# Antibody variants against ketosteroid isomerase

The target is ketosteroid isomerase from Rickettsiales.

Target sequence: MINYQNIKDLFSNLENNNSAEFFKNVADNVEWKVMGQHPLGGLYNSKESFLESTFHRLNKILKDGVILKVNDIFIDERKNVAIVEMDSISIAKDGKPFDNIYCWIVHFNDQVITKVHAYVDSALVKQLIEENE

Starting antibody Fv, numbered sequentially along each chain: VH: EVQLVQSGAEVKKPGESLKISCKGSGYTFTDSVISWVRQMPGKGLEWMGFIKIIYSTTNYAPSFQGQVTISADKSISTAYLQWSSLKASDTAMYYCARGPYFKRDGGFDSWGQGTLVTVSS VL: DIQMTQSPSSLSASVGDRVTITCRASQSIIHVLAWYQQKPGKAPKLLIYAAAFLQSGVPSRFSGSGSGTDFTLTISSLQPEDFATYYCQQLLHEPYTFGQGTKVEIK

Modelled complex:
Amino acid sequence: MINYQNIKDLFSNLENNNSAEFFKNVADNVEWKVMGQHPLGGLYNSKESFLESTFHRLNKILKDGVILKVNDIFIDERKNVAIVEMDSISIAKDGKPFDNIYCWIVHFNDQVITKVHAYVDSALVKQLIEENE
Amino acid sequence: EVQLVQSGAEVKKPGESLKISCKGSGYTFTDSVISWVRQMPGKGLEWMGFIKIIYSTTNYAPSFQGQVTISADKSISTAYLQWSSLKASDTAMYYCARGPYFKRDGGFDSWGQGTLVTVSS
Amino acid sequence: DIQMTQSPSSLSASVGDRVTITCRASQSIIHVLAWYQQKPGKAPKLLIYAAAFLQSGVPSRFSGSGSGTDFTLTISSLQPEDFATYYCQQLLHEPYTFGQGTKVEIK
Repeated sequence: MINYQNIKDLFSNLENNNSAEFFKNVADNVEWKVMGQHPLGGLYNSKESFLESTFHRLNKILKDGVILKVNDIFIDERKNVAIVEMDSISIAKDGKPFDNIYCWIVHFNDQVITKVHAYVDSALVKQLIEENE
Repeated sequence: EVQLVQSGAEVKKPGESLKISCKGSGYTFTDSVISWVRQMPGKGLEWMGFIKIIYSTTNYAPSFQGQVTISADKSISTAYLQWSSLKASDTAMYYCARGPYFKRDGGFDSWGQGTLVTVSS
Repeated sequence: DIQMTQSPSSLSASVGDRVTITCRASQSIIHVLAWYQQKPGKAPKLLIYAAAFLQSGVPSRFSGSGSGTDFTLTISSLQPEDFATYYCQQLLHEPYTFGQGTKVEIK
């Protein structure tokens, strides 16, 4: 079952610029919904499509890729769900900080992520893409 | 403008308790993390720990875990650093400092003026 | 814990000199590093955040560079008011450790 320390350890991979290690815990057929009206918004029905449309796309315009620092973790043990609040600490290739904020509602089957609802500041994503693509 | 105002200097004896304060103004206090930083006489800066104001959750540097208590009172926009039993080695300047809750790559952008704590027998 | 090592521990320089202070992390901190100036009897003041970003109100003679483990603070033309002790701090992982400080003395 998920617990605070396991979730903290998993998400530390995103803090340490090691997203490849993080995504080893994501199911190939994950359901990942990015909320809001912006270029990255939508429903992704596989890890591959999510990564291509989001992380890989953003890696082209962020100097060190997507780096997310965890602020808080909340756990609903009954639903096997973690709620993770994060800040982006990435810097765009134009030199400006990408100071976005995130809330991911992360559903697990055992220790594997199977469903995510990702909430972001849509205006900041839109601005980043418009200014750097 | 953002300000952090600390309580005044303290002269104490070993074994006494002490609670010093850091009052924030000019911003939404609950949006912040307040850190405490020790500077012993003639020495450098040491991060002691922080409190996430919105949830009153704390994290301490290992050497300060169990040695001090960090707390806050949201209703008066004030964070606290507290000792239950002071030691002579606690003699130092103590600073509070602020960083935005959702921007962790920023430095501590506002500092209190410091509280000198002197513990002597 | 991530150790932060500054070099040099102290230096003396003349007004107008270019001064370079280095900070080395015991492991990668990407760019999550701040620089502070502390004058005697005063609280530290933030100069640089995220390794290279100048804090509002800080003179442009201050600059920062580096990523990974090696970082540099540069004062392009030292002024009399720059007499102070300078600290780096990593902000990637708790505890948020400081370097031991570099004292800059004006000749």

Every structure and effect described here comes from computational prediction, not measurement.

## Heavy-chain loops and the acidic surface

Trial 1 combines heavy K103L and D105Y, and the result is a large predicted loss. In the parent, here the starting design, the heavy K103 backbone hydrogen-bonds to target D87, and heavy D105 grazes target I89. The variant cannot be placed reliably on the target, so its contacts offer no explanation.

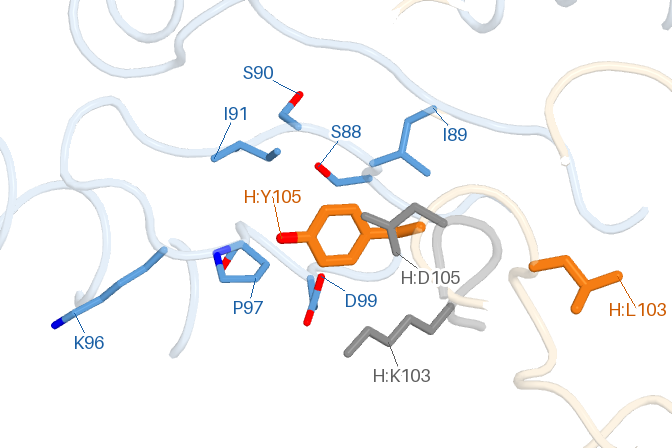
Heavy K103L and D105Y are overlaid on the parent's pose, with old side chains gray, new ones orange, and target residues including I89 and D99 blue. Throughout, dashed lines are the polar contacts of just the one model drawn; only those that persist from model to model count as bonds in the text.

In trial 2, heavy K52E with light F53Q makes a much poorer predicted binder. Heavy K52 forms a salt bridge with target D72 and a hydrogen bond to the target N71 backbone, while light F53 rests on target I91 and P97. The variant has no dependable pose. Repulsion between glutamate and target D72 is a plausible cause, though losing the light-chain ring may contribute.

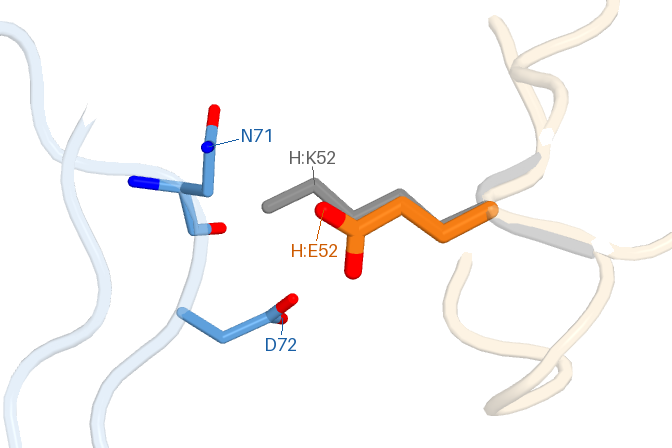
Heavy K52E is overlaid on the parent's pose beside target N71 and D72.

Trial 3 introduces heavy Y55N and Y101K, and predicted binding is far weaker. Heavy Y55 lies against target D72 and F74, and heavy Y101 meets target N71 while hydrogen-bonding to target D72 and E85. The variant's placement is uncertain, but the loss suggests that this surface suits tyrosine's combination of a broad ring and a hydroxyl.

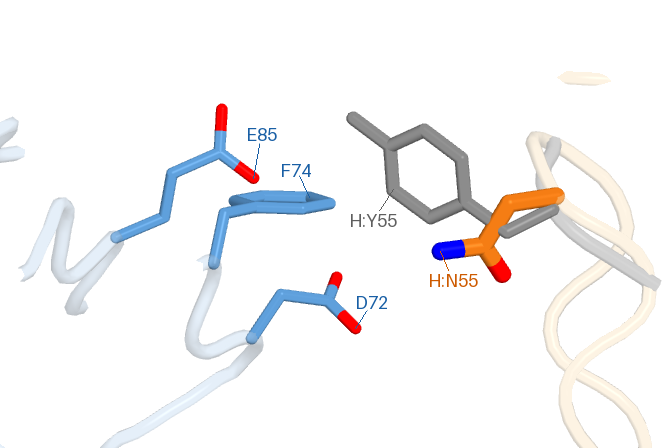
Heavy Y55N is overlaid on the parent's pose near target D72, F74 and E85.

## CDR-H3 and the neighbouring light-chain loops

Trial 4 pairs heavy I53L with light H93N for a predicted gain, and the variant becomes the parent. Neither residue at heavy 53, in CDR-H2, holds a steady target contact. In CDR-L3, light H93 touches and hydrogen-bonds to target N16, whereas asparagine bonds to target K69. Light H31 and V32 settle against target I89, although light H31 loses its hydrogen bond there and light F53 leaves target I91. The light chain may simply sit better, but neither swap is tested alone.

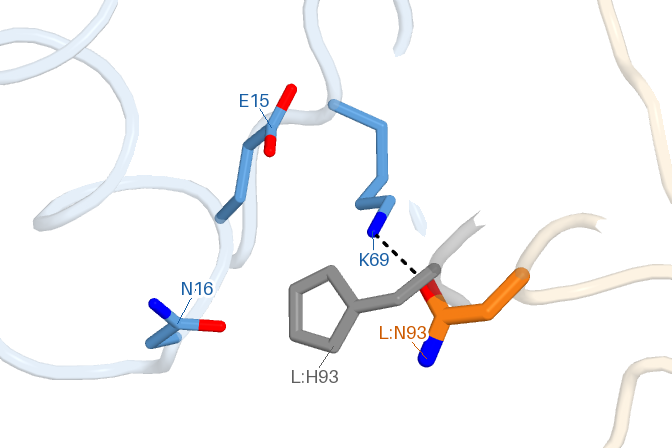
Light H93N is shown with target E15, N16 and K69.

In trial 5, heavy K103G and light F53L are together predicted to impair binding. Glycine keeps the backbone hydrogen bond to target D87 but gives up lysine's contact with target D99. Leucine still meets target P97, while heavy Y101 loses its hydrogen bond to target E85. A missing side chain and a more flexible CDR-H3 could account for the loss.

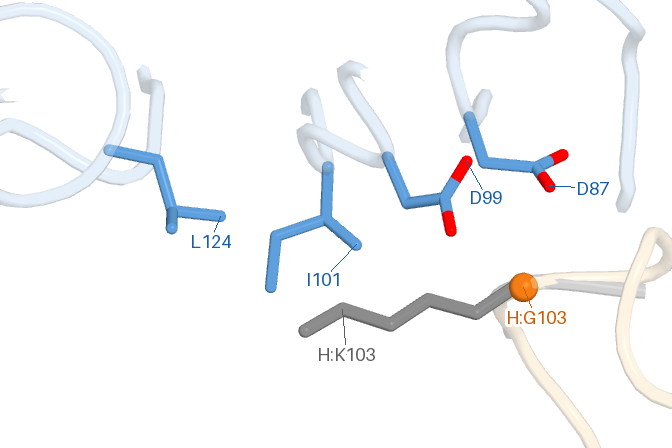
Heavy K103G is shown with target D87, D99 and I101.

Trial 6 makes the heavy swaps D105Y and G106R, giving a better predicted binder and the next parent. Heavy D105 sits near the like charge of target D99; tyrosine instead hydrogen-bonds to that residue and lies against both it and target I89. Heavy R106 adds a salt bridge to target D99 where glycine has no steady contact, and heavy R104 engages target N71. Replacing repulsion with attraction probably helps. Heavy D105Y also appears in the loss of trial 1, so the accompanying changes seem to matter.

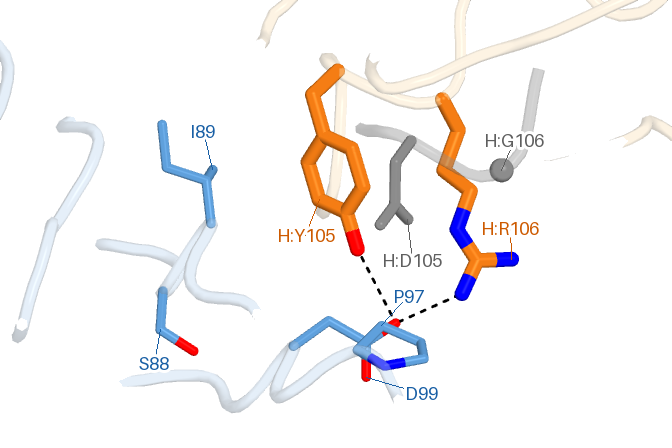
Heavy D105Y and G106R are shown with target I89, P97 and D99.

With light F53Y and N93I, trial 7 yields weaker predicted binding. Tyrosine keeps the contact with target P97 and hydrogen-bonds to the target G95 backbone, but lacks the contact phenylalanine makes with target I91 in this parent. Either residue at light 93 only brushes target N16 and K69. The new hydrogen bond may not repay the lost nonpolar contact, though an exposed isoleucine could also be costly.

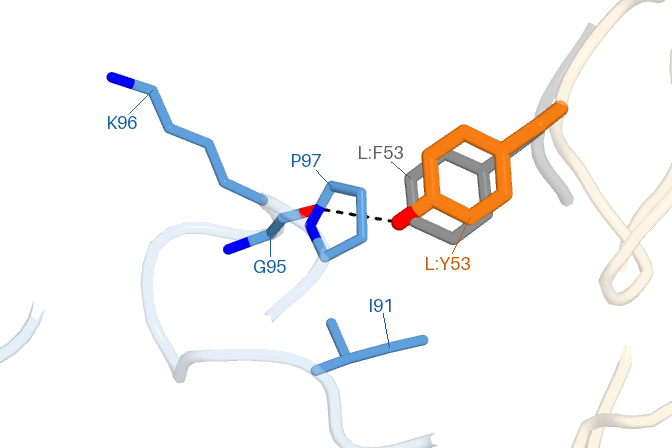
Light F53Y is shown with target I91, G95 and P97.

Trial 8, heavy K103R with light L92K, is predicted to be advantageous, and both swaps carry forward. Arginine retains lysine's backbone bond to target D87 and salt bridge with target D99, and also reaches the target D99 backbone and target I101. Light K92 keeps the backbone bond to target K69 and adds a hydrogen bond to target N16. The heavy R104 backbone also bonds to target D87. The benefit plausibly comes from longer side chains adding contacts while preserving existing ones.

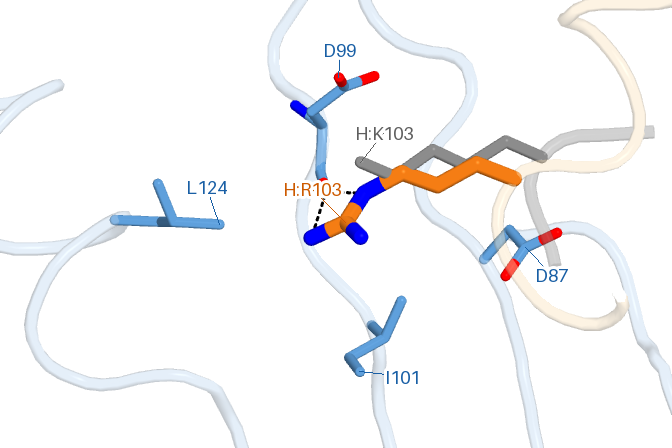
Heavy K103R is shown with target D87, D99 and I101.

Trial 9 tests heavy R103N with light F53Q, a pair predicted to be damaging. Asparagine preserves the backbone-mediated bonds but loses the salt bridge with target D99 and the contact with target I101. Glutamine stays on target P97 and bonds to the target G95 backbone, but leaves target I91, as tyrosine does in trial 7. Either loss of nonpolar contact could matter, as could the missing charge.

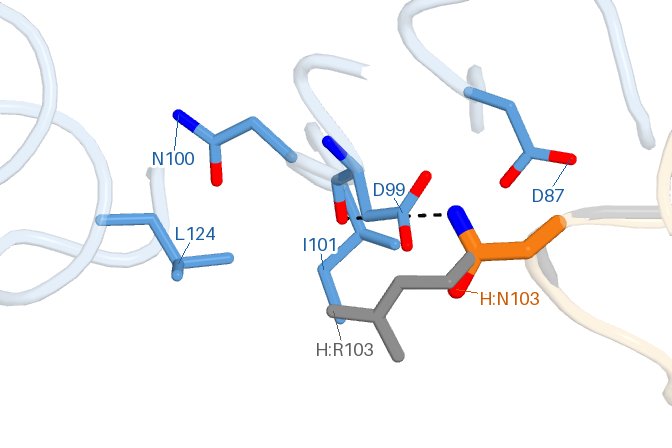
Heavy R103N is shown with target D87, D99 and I101.

In trial 10, heavy F102W and R106N leave predicted binding about the same, and the parent stays. Tryptophan extends phenylalanine's contact with target I101 to target E85 and M86. Asparagine forfeits the salt bridge with target D99, and heavy Y105 loses its hydrogen bond to that residue. Broader packing may offset the polar losses, or both swaps may matter little.

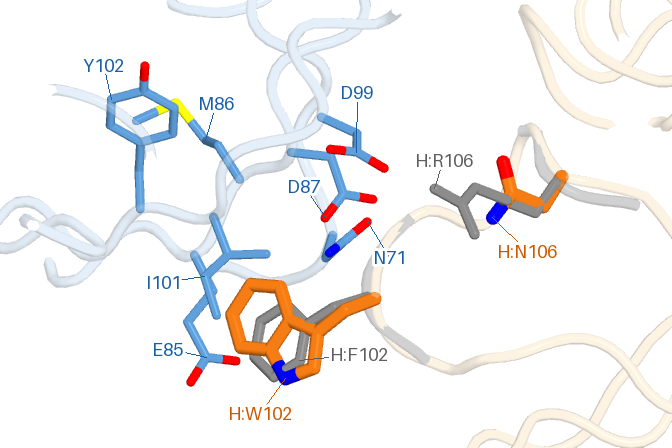
Heavy F102W and R106N are shown with target E85, M86, D99 and I101.

The light swaps L91V and K92L of trial 11 are predicted to be tolerated, with no gain to carry forward. Valine drops a marginal contact with target K69. Light L92 loses the hydrogen bond to target N16 but retains its backbone bond to target K69, to which light N93 now also bonds. The lysine side chain therefore appears dispensable in this setting.

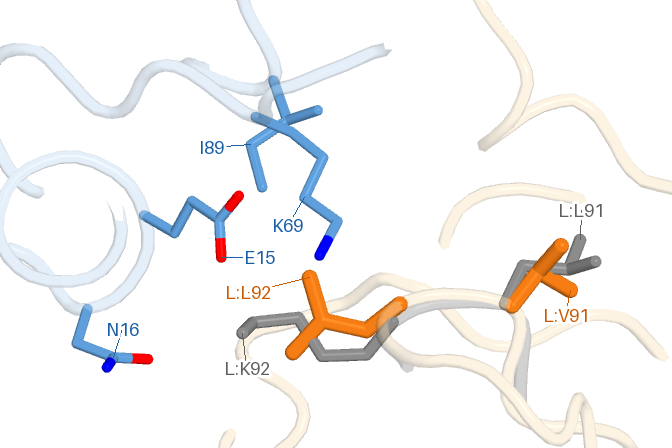
Light L91V and K92L are shown with target N16, K69 and I89.

## The surface between target D72 and D99

Trial 12 combines heavy Y101L with light H31I and produces a far poorer predicted binder. Leucine only skims target N71 and cannot make tyrosine's hydrogen bonds to target D72 and E85. Isoleucine lies against target I89 and I91 without histidine's bond to the target I89 backbone. Heavy Y55 and R104 also lose hydrogen bonds, although new ones form elsewhere. Together with trial 3, this suggests that heavy Y101 supports a polar network, but neither trial isolates it.

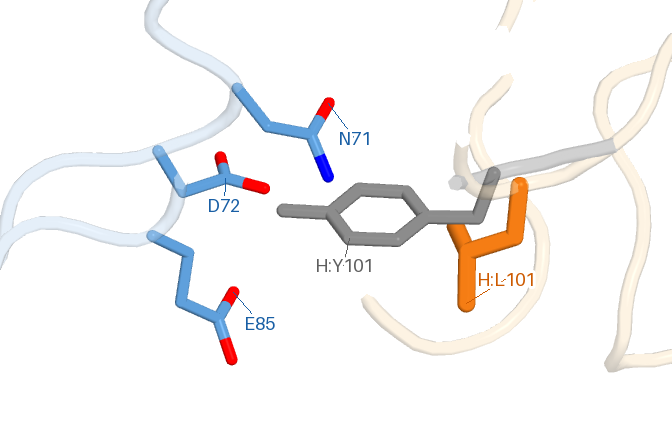
Heavy Y101L is shown with target N71, D72 and E85.

In trial 13, heavy R103F with light K92L brings essentially no predicted change, so the parent is retained. Phenylalanine loses the salt bridge but keeps the backbone bond to target D87 and spreads across target D87, D99, N100 and I101. Light L92 again keeps only its backbone bond to target K69. Broad packing can apparently stand in for charge at heavy 103.

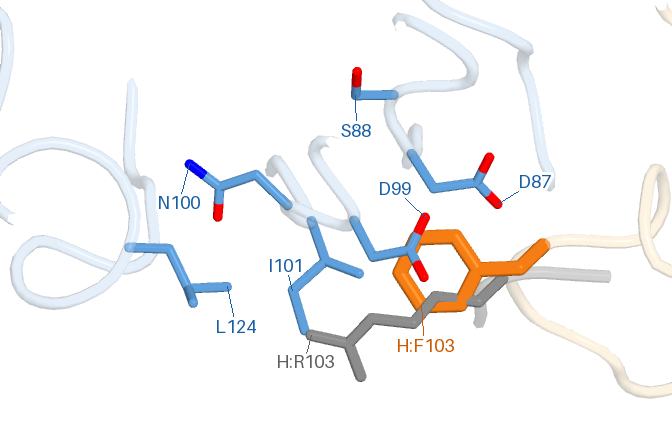
Heavy R103F is shown with target D87, D99, N100 and I101.

Trial 14 introduces heavy Y105Q and light K92R, at a predicted loss. Glutamine touches target I89 and D99 but lacks tyrosine's hydrogen bond to the latter, and heavy R103 loses its salt bridge there. Light R92 bonds to the target E15 backbone instead of target N16. Since light 92 accepts leucine in other trials, disruption around target D99 is the likelier cause.

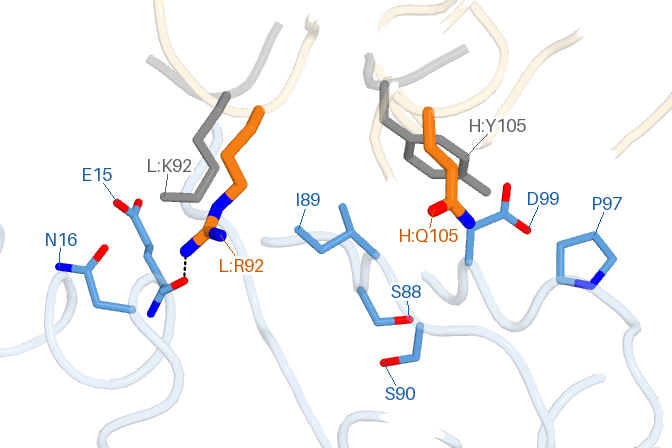
Heavy Y105Q and light K92R are shown with target E15, N16, I89 and D99.

In trial 15, heavy K52A and R104Y are predicted to impair binding severely. Both parent residues form salt bridges with target D72. Alanine makes no steady contact, and tyrosine lies against target K69 and I89, abandoning arginine's bonds to target N71 and D87. Light K92 also loses its backbone bond to target K69. As in trial 2, removing positive charge near target D72 is a likely cause.

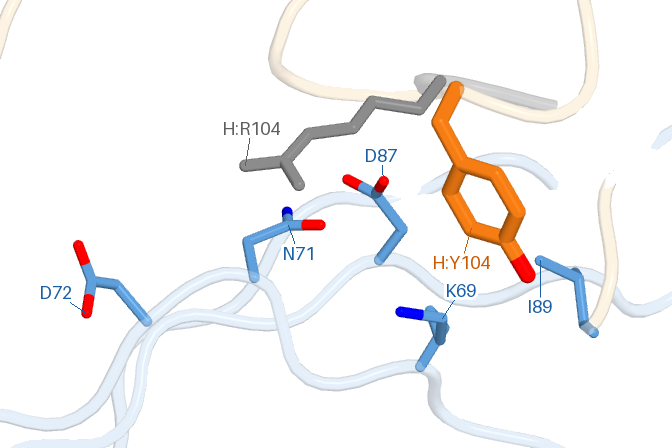
Heavy R104Y is shown with target K69, N71, D72, D87 and I89.

## The whole interface

The best design is the trial 8 variant, a far better predicted binder than the start, with a confidently modelled interface. It carries heavy I53L, K103R, D105Y and G106R, and light L92K and H93N.

Final design: VH: EVQLVQSGAEVKKPGESLKISCKGSGYTFTDSVISWVRQMPGKGLEWMGFIKLIYSTTNYAPSFQGQVTISADKSISTAYLQWSSLKASDTAMYYCARGPYFRRYRGFDSWGQGTLVTVSS VL: DIQMTQSPSSLSASVGDRVTITCRASQSIIHVLAWYQQKPGKAPKLLIYAAAFLQSGVPSRFSGSGSGTDFTLTISSLQPEDFATYYCQQLKNEPYTFGQGTKVEIK

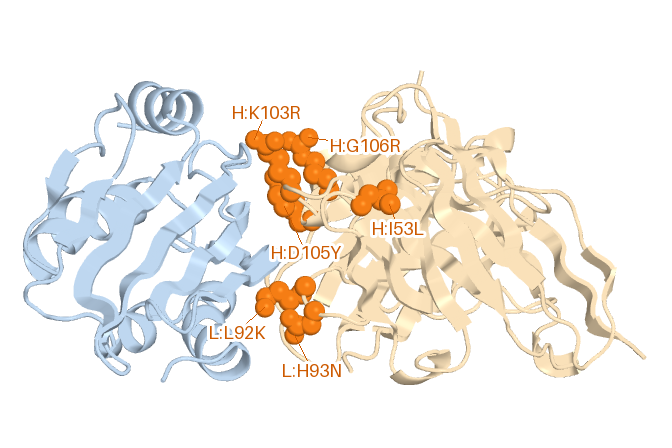
The final complex is shown with the target pale blue, the binder pale orange, and side chains that differ from the start as orange spheres.

Because the swaps come in pairs, individual preferences are inferences. The predictions favor positive side chains at heavy 52 and 104 facing target D72, with tyrosines at heavy 55 and 101 providing packing and hydrogen bonds around target D72 and E85. Near target D99, they favor tyrosine at heavy 105 and a large residue that reaches target I101, arginine or phenylalanine, at heavy 103. Heavy R106 suits this acidic patch but is replaceable by asparagine alongside heavy F102W.

On the light chain, the predictions favor keeping histidine at 31 against the target I89 backbone and phenylalanine at 53 on target I91 and P97. Light 92 can be lysine or leucine, both of which keep the backbone bond to target K69. The changes to avoid are acidic side chains near target D72 or D99, small residues at heavy 103, polar replacements at light 53, and removal of the interface tyrosines.